Nanobody edits at the helical groove and C-terminal end of a DUF2384 domain

Target, a DUF2384 domain-containing protein from Deinococcus (possibly one domain of it): MNAHAHSQQPQAPRADLARILETEDYSLENIEAVALSLGGRQGADHFLNKRFPELGGRTPEEAVNDGDGEGVMYFLLRF
Starting binder, a nanobody: QVQLVESGGGSVQAGGSLRLSCVASGDISSLRILGWFRQAPGKEREGVAALSILFGLTYYADSVKGRFTVSLDNAKNTVYLQMNSLKPEDTALYYCAALRGILLREIPPSEVDYWGQGTQVTVSA

This is the structural model for those sequences.
């Protein structure tokens, strides 16, 4: 979990990972927020637009639409 | 357990090009960084290039920027190092490296989780 760098990048998006995991809200919106926190805009765009063998050849969006948002979040966080 | 197998090393004249390949196999779903290190005779092993698997971000040592390109074919679990404009000082044993850590930065060898056996690159003047 990224400890927020409040003084260094005030414009950087951040995710409330504790809240997301507690509520199990694995929507595409929350997945994007976590990806932004980890890899910035460029890294998040790369992640969201790429097909991964670990997601059965799907993009994160396709997997979420199939109901596998939990799987996408855990892949992203390496649970 | 992860296995890394390098190929593509060889001898070339200065100004030439080589492309190294590294196939990752085994329990690779936890890997987050793939990269290349090198070790010249009498020198310490040093990082050359690395790539974040999930985010596509890259890192290069200053000595190779603009000449070397790291890339990944995720479907083949293969990381490449395209080496252009080679110089005699690029002569070294090149190692594929893999990490479970997510932060892309200059990585000391002690933080590498898995090593390949290395492939020799020799650049003659």
């Amino acid at each position: 979990m990224n400890a927020h760098a409040h003084s260094q990048q005030p414009q950087a998006p951040r995710a409330d990972l504790a809240r997301i995991l507690e509520t199990e809200d694995y929507s595409l919106e929350n997945i994007e927020a976590v990806a932004l926190s980890l890899g910035g805009r460029q890294g998040a765009d790369h992640f969201l637009n790429k097909r991964f063998p670990e997601l059965g050849g799907r993009t994160p969006e396709e997997a979420v639409n199939d109901g596998d948002g939990e799987g996408v979040m855990y892949f992203l966080l390496r649970f | 357990q992860v296995q890394l197998v390098e190929s593509g090393g060889g001898s070339v004249q200065a100004g030439g090009s080589l492309r190294l390949s590294c196939v990752a196999s085994g329990d690779i779903s936890s890997l987050r960084i793939l990269g290349w290190f090198r070790q010249a005779p009498g020198k310490e092993r040093e990082g050359v290039a690395a790539l974040s698997i999930l985010f596509g971000l890259t890192y290069y040592a200053d000595s190779v920027k603009g000449r070397f390109t790291v890339s990944l074919d995720n479907a083949k679990n293969t990381v490449y190092l395209q080496m252009n404009s080679l110089k005699p000082e690029d002569t070294a044993l090149y190692y594929c490296a893999a990490l479970r850590g997510i932060l892309l930065r200059e990585i000391p060898p002690s933080e590498v989780d898995y090593w390949g056996q290395g492939t020799q690159v020799t650049v003659s003047a």

Both chains are numbered sequentially from the first residue shown, so the nanobody positions do not follow an antibody numbering scheme. All structures and outcomes here were computed from modelled interfaces; nothing was measured, and whether any of these designs binds in reality is unknown.

The site on the target combines a greasy surface with a charged edge. Leu38, Gly39, Gln42, Gly43 and Phe47 lie in helices, as do Phe75, Leu76 and Leu77 near the end of the chain. Phe52 adds an aromatic ring from a loop, and Lys50, Glu54 and Arg78 bring charge. In the starting model, CDR2 of the nanobody covers most of the greasy part: Leu54 lies against Phe47, Phe52, Phe75 and Leu76, Phe55 against Leu38, Gly39, Gly43, Phe47 and Leu76, and Leu57 against Gly39, Gln42 and Gly43. Arg32 in CDR1 and Arg100 in CDR3 both sit beside the target's Arg78, while Ile102 in CDR3 rests on Leu38. Each variant below was built on the running best and compared with it.

1. The first edit was Arg32→Leu, in CDR1. The arginine's side chain hydrogen-bonded to the backbone of the target's Phe75 and lay along Arg78, although those two arginines carry the same charge. Leucine removes the charge and keeps a greasy side chain. The variant was predicted to bind more weakly, and the starting design stayed the running best. The model gave no reliable placement for Leu32, so its new contacts cannot be described. A likely reason is that leucine's side chain cannot form the hydrogen bond that arginine made to Phe75.

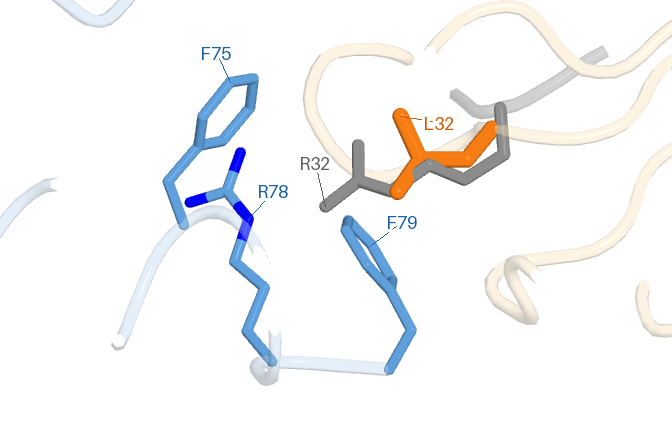
Arg32→Leu, with the old side chain in gray, the new one in orange and the target's Phe75, Arg78 and Phe79 in blue. Each close-up shows one of several predicted models, with close polar atoms joined by dashes; the description keeps to bonds found in a majority of the models.

2. Phe55→Tyr changed the centre of CDR2. Phe55 lay among the target's Leu38, Gly39, Gly43, Phe47 and Leu76, an almost entirely nonpolar setting. Tyrosine keeps the aromatic ring and adds one hydroxyl group. In silico the variant underperformed by a large margin, and the edit was dropped. The interface was not modelled with confidence, so the fate of the ring is uncertain. The result would fit a surface with little room, or little compensation, for an added polar group.

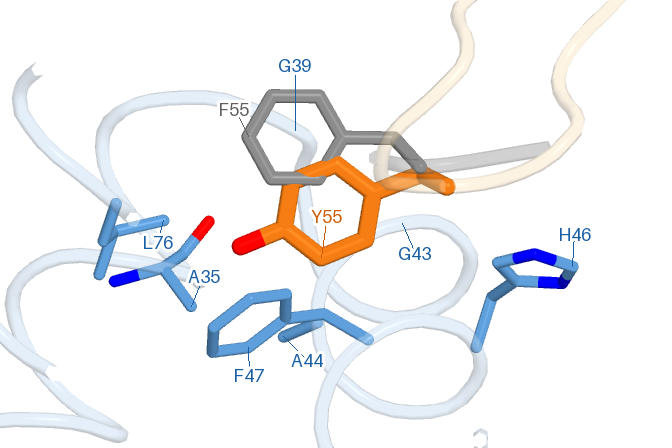
Phe55→Tyr laid onto the earlier design's pose, near the target's Gly39, Gly43, Phe47 and Leu76.

3. Next came Leu54→Ser + Ile102→Gln. Leu54, in CDR2, touched Phe47, Phe52, Phe75 and Leu76 of the target; Ile102, in CDR3, touched Leu38. Both edits put a polar side chain where a greasy one had been. Computed binding went down sharply, and the running best did not change. Neither new residue had a dependable position in the model. Loss of greasy contact is the probable cause, but the pair does not show how much each edit contributed.

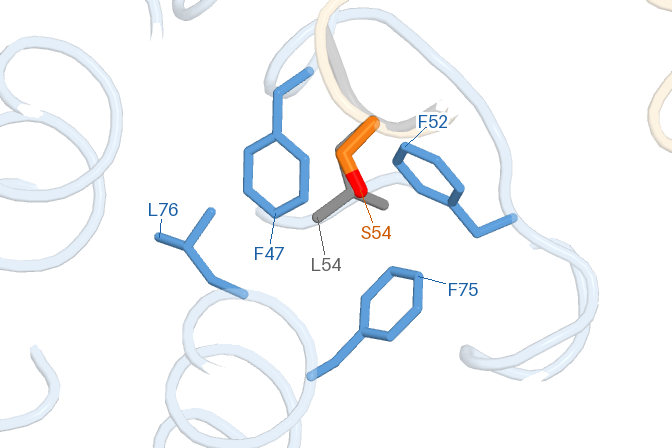
Leu54→Ser laid onto the earlier design's pose, facing the target's Phe47, Phe52, Phe75 and Leu76.

4. Arg100→Tyr was made in CDR3. The arginine's backbone hydrogen-bonded to the target's Arg78, while its side chain brought a second positive charge close to that residue. Tyrosine is neutral and aromatic. This variant was predicted to bind more tightly, a plain gain, and it became the running best. Tyr100 now lay against Arg78, and the backbone hydrogen bond was no longer among the modelled contacts. Relief of the repulsion between like charges, with a ring to cover the arginine, probably outweighed that loss.

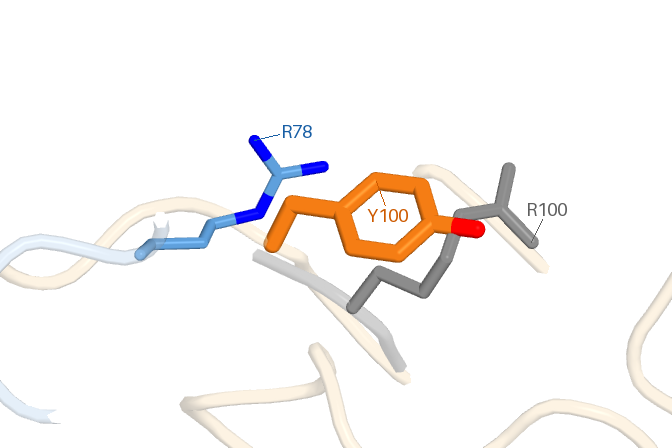
Arg100→Tyr beside the target's Arg78.

5. Ser30→Pro + Leu54→Met paired a CDR1 edit with a CDR2 edit. Ser30 touched the target's Arg78 and hydrogen-bonded to it through its own backbone. Leu54 held its place against Phe47, Phe52, Phe75 and Leu76. Methionine is also greasy, but longer and more flexible than leucine. The combination was predicted to be strongly deleterious and was not kept. With neither new residue confidently placed, the contacts do not say which edit did the harm, and methionine on its own remains untested.

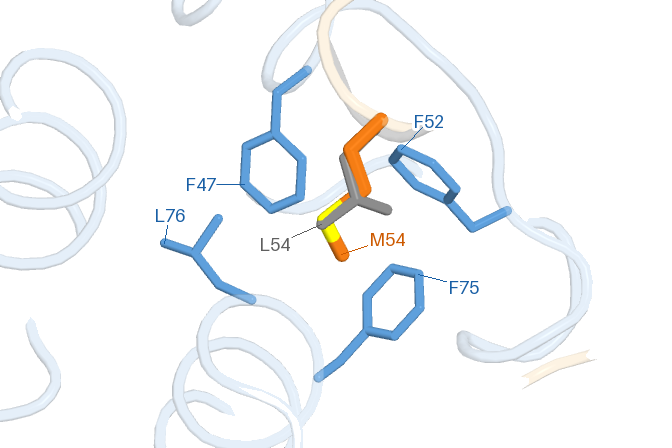
Leu54→Met near the target's Phe47, Phe52, Phe75 and Leu76.

6. Tyr100→Gln returned to the CDR3 position whose tyrosine lay against the target's Arg78. Glutamine is neutral as well, but it is polar and has no ring. The variant was predicted to bind more weakly, so Tyr100 was retained. Gln100 made only slight contact with Arg78. Being uncharged therefore does not seem to be enough here; the broad aromatic surface of tyrosine probably contributes too.

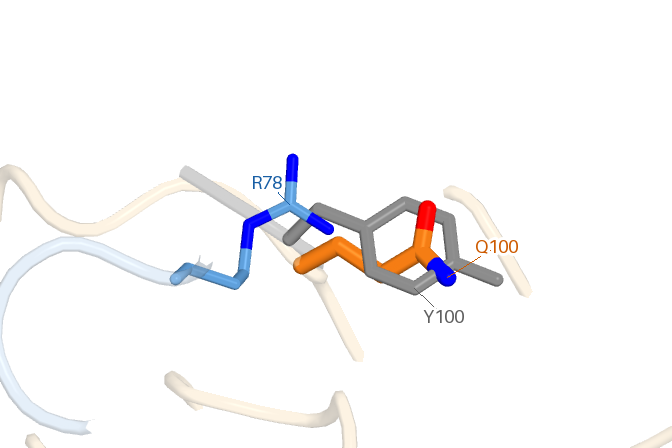
Tyr100→Gln beside the target's Arg78.

7. Leu54→Val + Tyr100→Leu altered two contact residues at once. Leu54 filled the space beside Phe47, Phe52, Phe75 and Leu76, and Tyr100 covered Arg78. Valine is a shorter greasy residue than leucine, while leucine at 100 gives up both the ring and the hydroxyl. The variant fell far behind the running best in silico, and neither edit was carried forward. No trustworthy arrangement emerged for either side chain. Lost contact area at one or both positions is a reasonable inference, but the two effects cannot be separated.

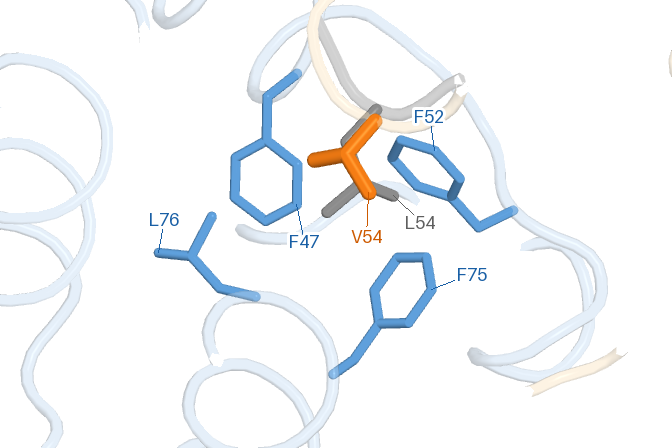
Leu54→Val near the target's Phe47, Phe52, Phe75 and Leu76.

8. The next variant joined Gly56→Pro in CDR2 to Glu106→Asp in CDR3. Gly56 only grazed the target's His46, and Glu106 had no steady contact with the target. The second edit keeps the negative charge on a shorter side chain. Despite those modest starting contacts, computed binding dropped heavily, and the running best stood. The model could not settle on an interface. The lost contacts are too small to explain this; proline's stiffness between Phe55 and Leu57 is a possible cause, though the pair leaves it unproven.

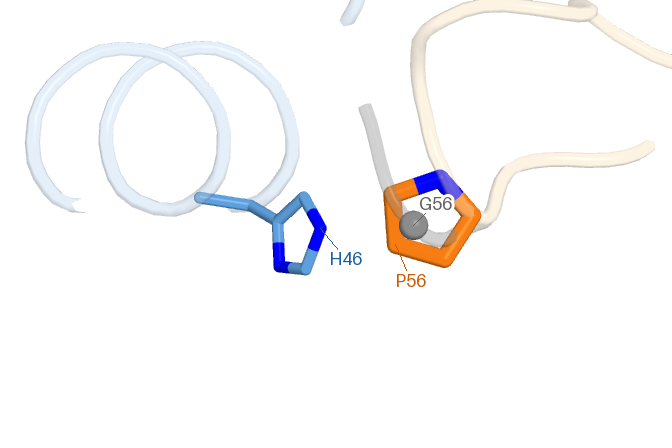
Gly56→Pro near the target's His46.

9. Ile53→Val + Leu54→Ser changed neighbours in CDR2. Ile53 hydrogen-bonded to the target's Lys50 through its backbone, and Leu54 made its usual contacts with Phe47, Phe52, Phe75 and Leu76. Valine is a modest trim; serine is both smaller and polar. The variant was predicted to bind much more weakly and was set aside. Neither residue could be placed with confidence. Serine's poor match to a greasy surface is the likelier explanation, but Ile53→Val was never tested by itself.

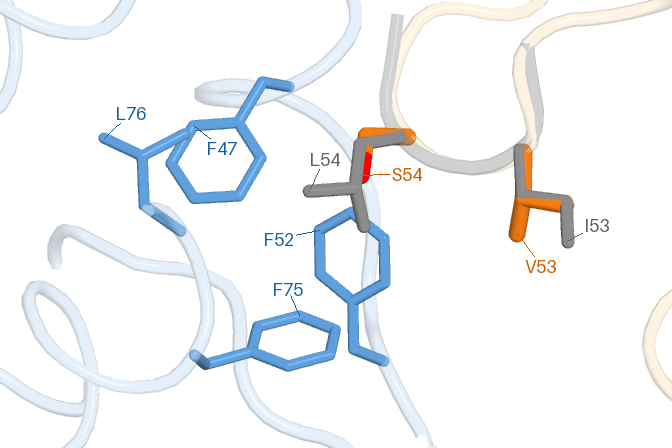
Ile53→Val + Leu54→Ser laid onto the earlier design's pose, near the target's Phe47, Phe52, Phe75 and Leu76.

10. In CDR1, Ser29→Gln was combined with Arg32→Ser. Ser29 lightly touched the target's Glu54 and Phe75. Arg32 still hydrogen-bonded through its side chain to the backbone of Phe75 and lay along Arg78. The result was predicted to be strongly deleterious, leaving the running best in place. No credible position was found for either new side chain. Serine is too short to replace arginine's reach, which may explain the loss, although Ser29→Gln could have contributed.

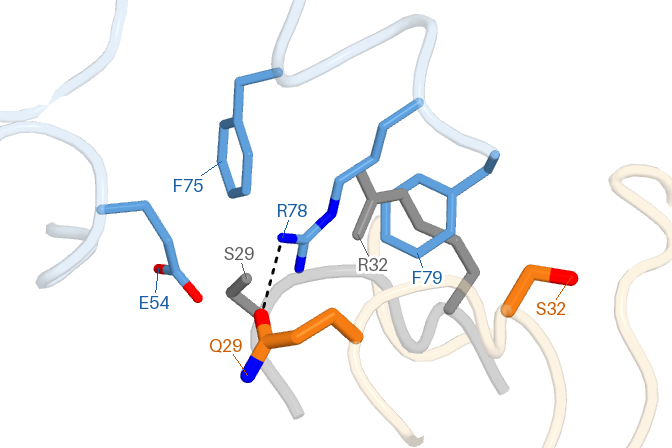
Ser29→Gln + Arg32→Ser near the target's Glu54, Phe75, Arg78 and Phe79.

11. Leu104→Ile + Arg105→Asn altered two CDR3 residues that had no steady contact with the target. The first swaps one greasy side chain for another of the same size; the second replaces a positive charge with a neutral polar group. This variant outperformed its predecessor in silico by a plain margin and became the running best. Ile104 and Asn105 still did not touch the target, but the binder's Asn74, outside the edited loop, now met Lys50. The contacts do not explain how the edits produced the gain.

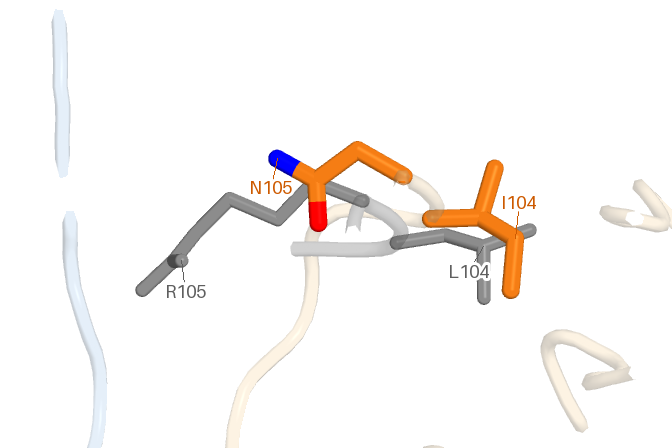
Leu104→Ile + Arg105→Asn in CDR3, with no target residue close enough to be drawn.

12. Ser30→Gln in CDR1 was paired with Gly101→Arg in CDR3. Ser30 rested on the target's Arg78, while Gly101 had no steady contact. The edits supply a longer polar side chain and a new positive charge. Computed binding went up plainly, and both were carried forward. Gln30 stayed in contact with Arg78, and Arg101 remained off the target. Elsewhere, Arg32 now lay against Phe75 and Leu103 reached Leu38. Those added contacts may account for the gain, but its division between the edits is unknown.

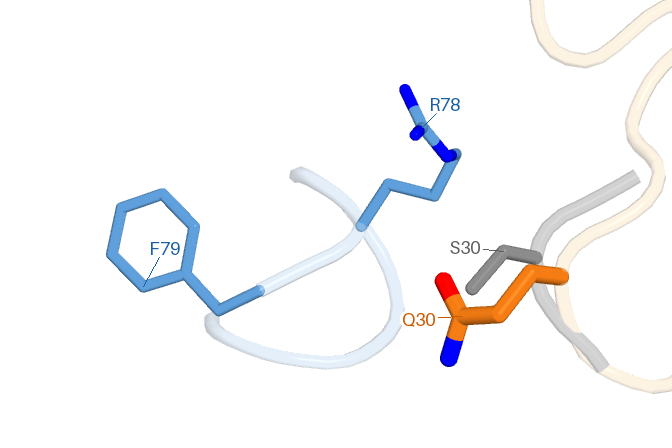
Ser30→Gln near the target's Arg78 and Phe79.

13. Tyr100→Pro tested the CDR3 contact with the target's Arg78 once more. Proline is compact and rigid, and it lacks the aromatic ring. The edit was predicted to be severely deleterious, so the running best was unchanged. Pro100 made only faint contact with Arg78 and Phe79, and the whole binder shifted in the model. Loss of the ring's surface fits this result, and proline's effect on the loop may have added to it.

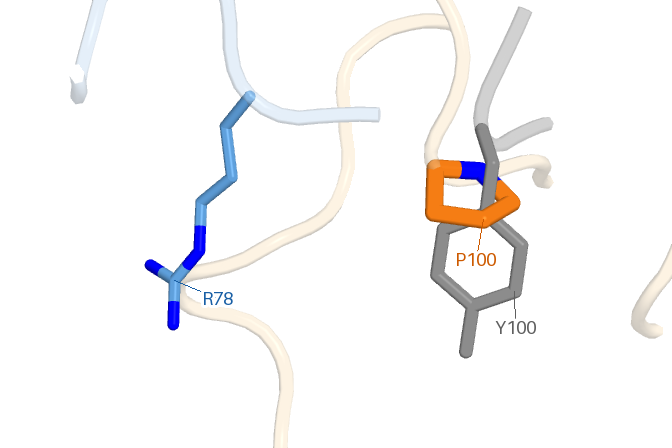
Tyr100→Pro near the target's Arg78.

14. Tyr100→Arg put the original residue back at position 100, now in the improved background. It exchanged a neutral ring over the target's Arg78 for a positive charge. The variant was predicted to bind far more weakly and was rejected. The model did not place Arg100 reliably. Repulsion from Arg78 is again the simplest inference, consistent with the gain seen when this arginine was first replaced.

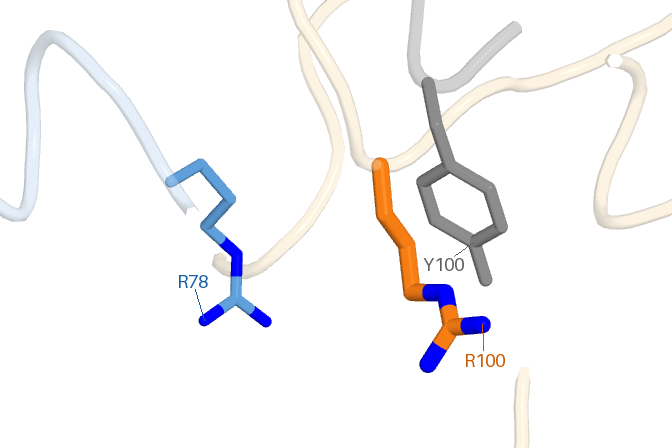
Tyr100→Arg beside the target's Arg78.

15. Pro108→Val was made late in CDR3, at a residue with no steady contact with the target. Valine is still greasy but lacks proline's ring and its constraint on the backbone. The edit was predicted to be beneficial, again by a plain margin, and it joined the running best. Val108 did not touch the target either. The contacts leave the improvement unexplained; a subtle change in the loop is possible but was not shown.

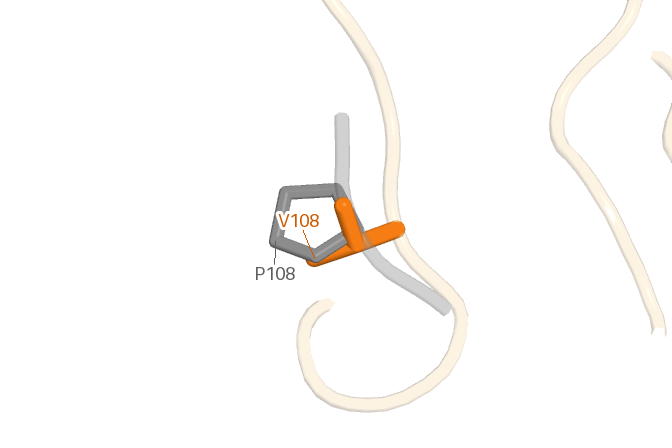
Pro108→Val in CDR3, with no target residue close enough to be drawn.

16. Leu54→Thr changed the CDR2 leucine alone. Leu54 was still in contact with the target's Phe47, Phe52, Phe75 and Leu76. Threonine is smaller and carries a hydroxyl group. Computed binding fell steeply, and Leu54 was kept. No confident position was found for Thr54. Here a single edit isolates the position: reduced size and added polarity probably both count against threonine on this greasy surface.

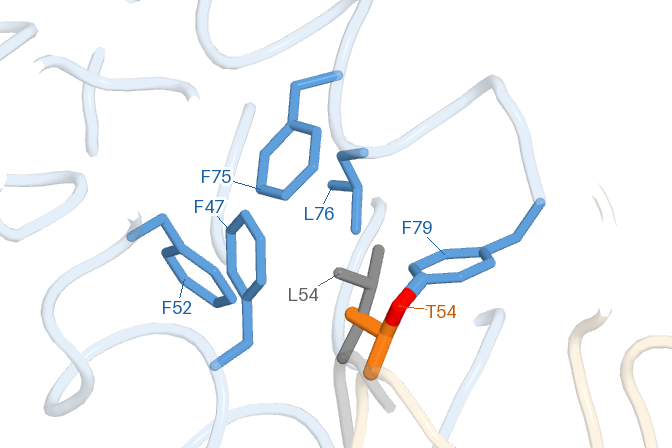
Leu54→Thr near the target's Phe47, Phe52, Phe75, Leu76 and Phe79.

The best design overall was the one reached with Pro108→Val. It carries Ser30→Gln, Arg100→Tyr, Gly101→Arg, Leu104→Ile, Arg105→Asn and Pro108→Val, and is predicted to bind much more tightly than the starting nanobody, through a confidently modelled interface.

Final binder: QVQLVESGGGSVQAGGSLRLSCVASGDISQLRILGWFRQAPGKEREGVAALSILFGLTYYADSVKGRFTVSLDNAKNTVYLQMNSLKPEDTALYYCAALYRILINEIVPSEVDYWGQGTQVTVSA

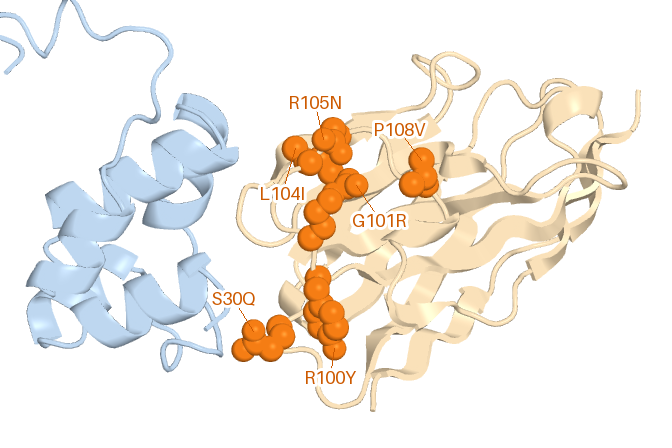
The whole final complex, with the target in pale blue, the binder in pale orange and the side chains that differ from the start as orange spheres.

For this target, the predictions favor a greasy CDR2 centre. Position 54 should stay leucine: threonine alone was strongly unfavorable, and every variant with serine, valine or methionine there also lost, though each of those included a second edit. Position 55 favors phenylalanine over tyrosine. Leu57 and Ile102 also make greasy contacts in the final model, but Leu57 was never varied and Ile102 only alongside Leu54.

Beside the target's Arg78, position 100 favors a neutral aromatic side chain. Tyrosine surpassed arginine in both backgrounds, and glutamine and proline were each worse than tyrosine; leucine also lost, but only together with an edit at 54. At position 32, arginine is favored for its side-chain hydrogen bond to the backbone of Phe75. Leucine was worse alone, and serine lost in a pair. A positive charge near Arg78 is thus tolerated at 32, where it comes with that bond, but disfavored at 100.

The remaining lessons are less certain. Glutamine at 30 was compatible with a gain, while proline at 30 or 56 appeared only in losing pairs and is best treated with caution. CDR3 residues away from the target can still matter, as the edits at 104, 105 and 108 suggest, but the contacts give no rule for choosing them. The predictions favor keeping the greasy CDR2 core and Arg32 intact, placing an aromatic residue over Arg78, and exploring the rest of CDR3 around them.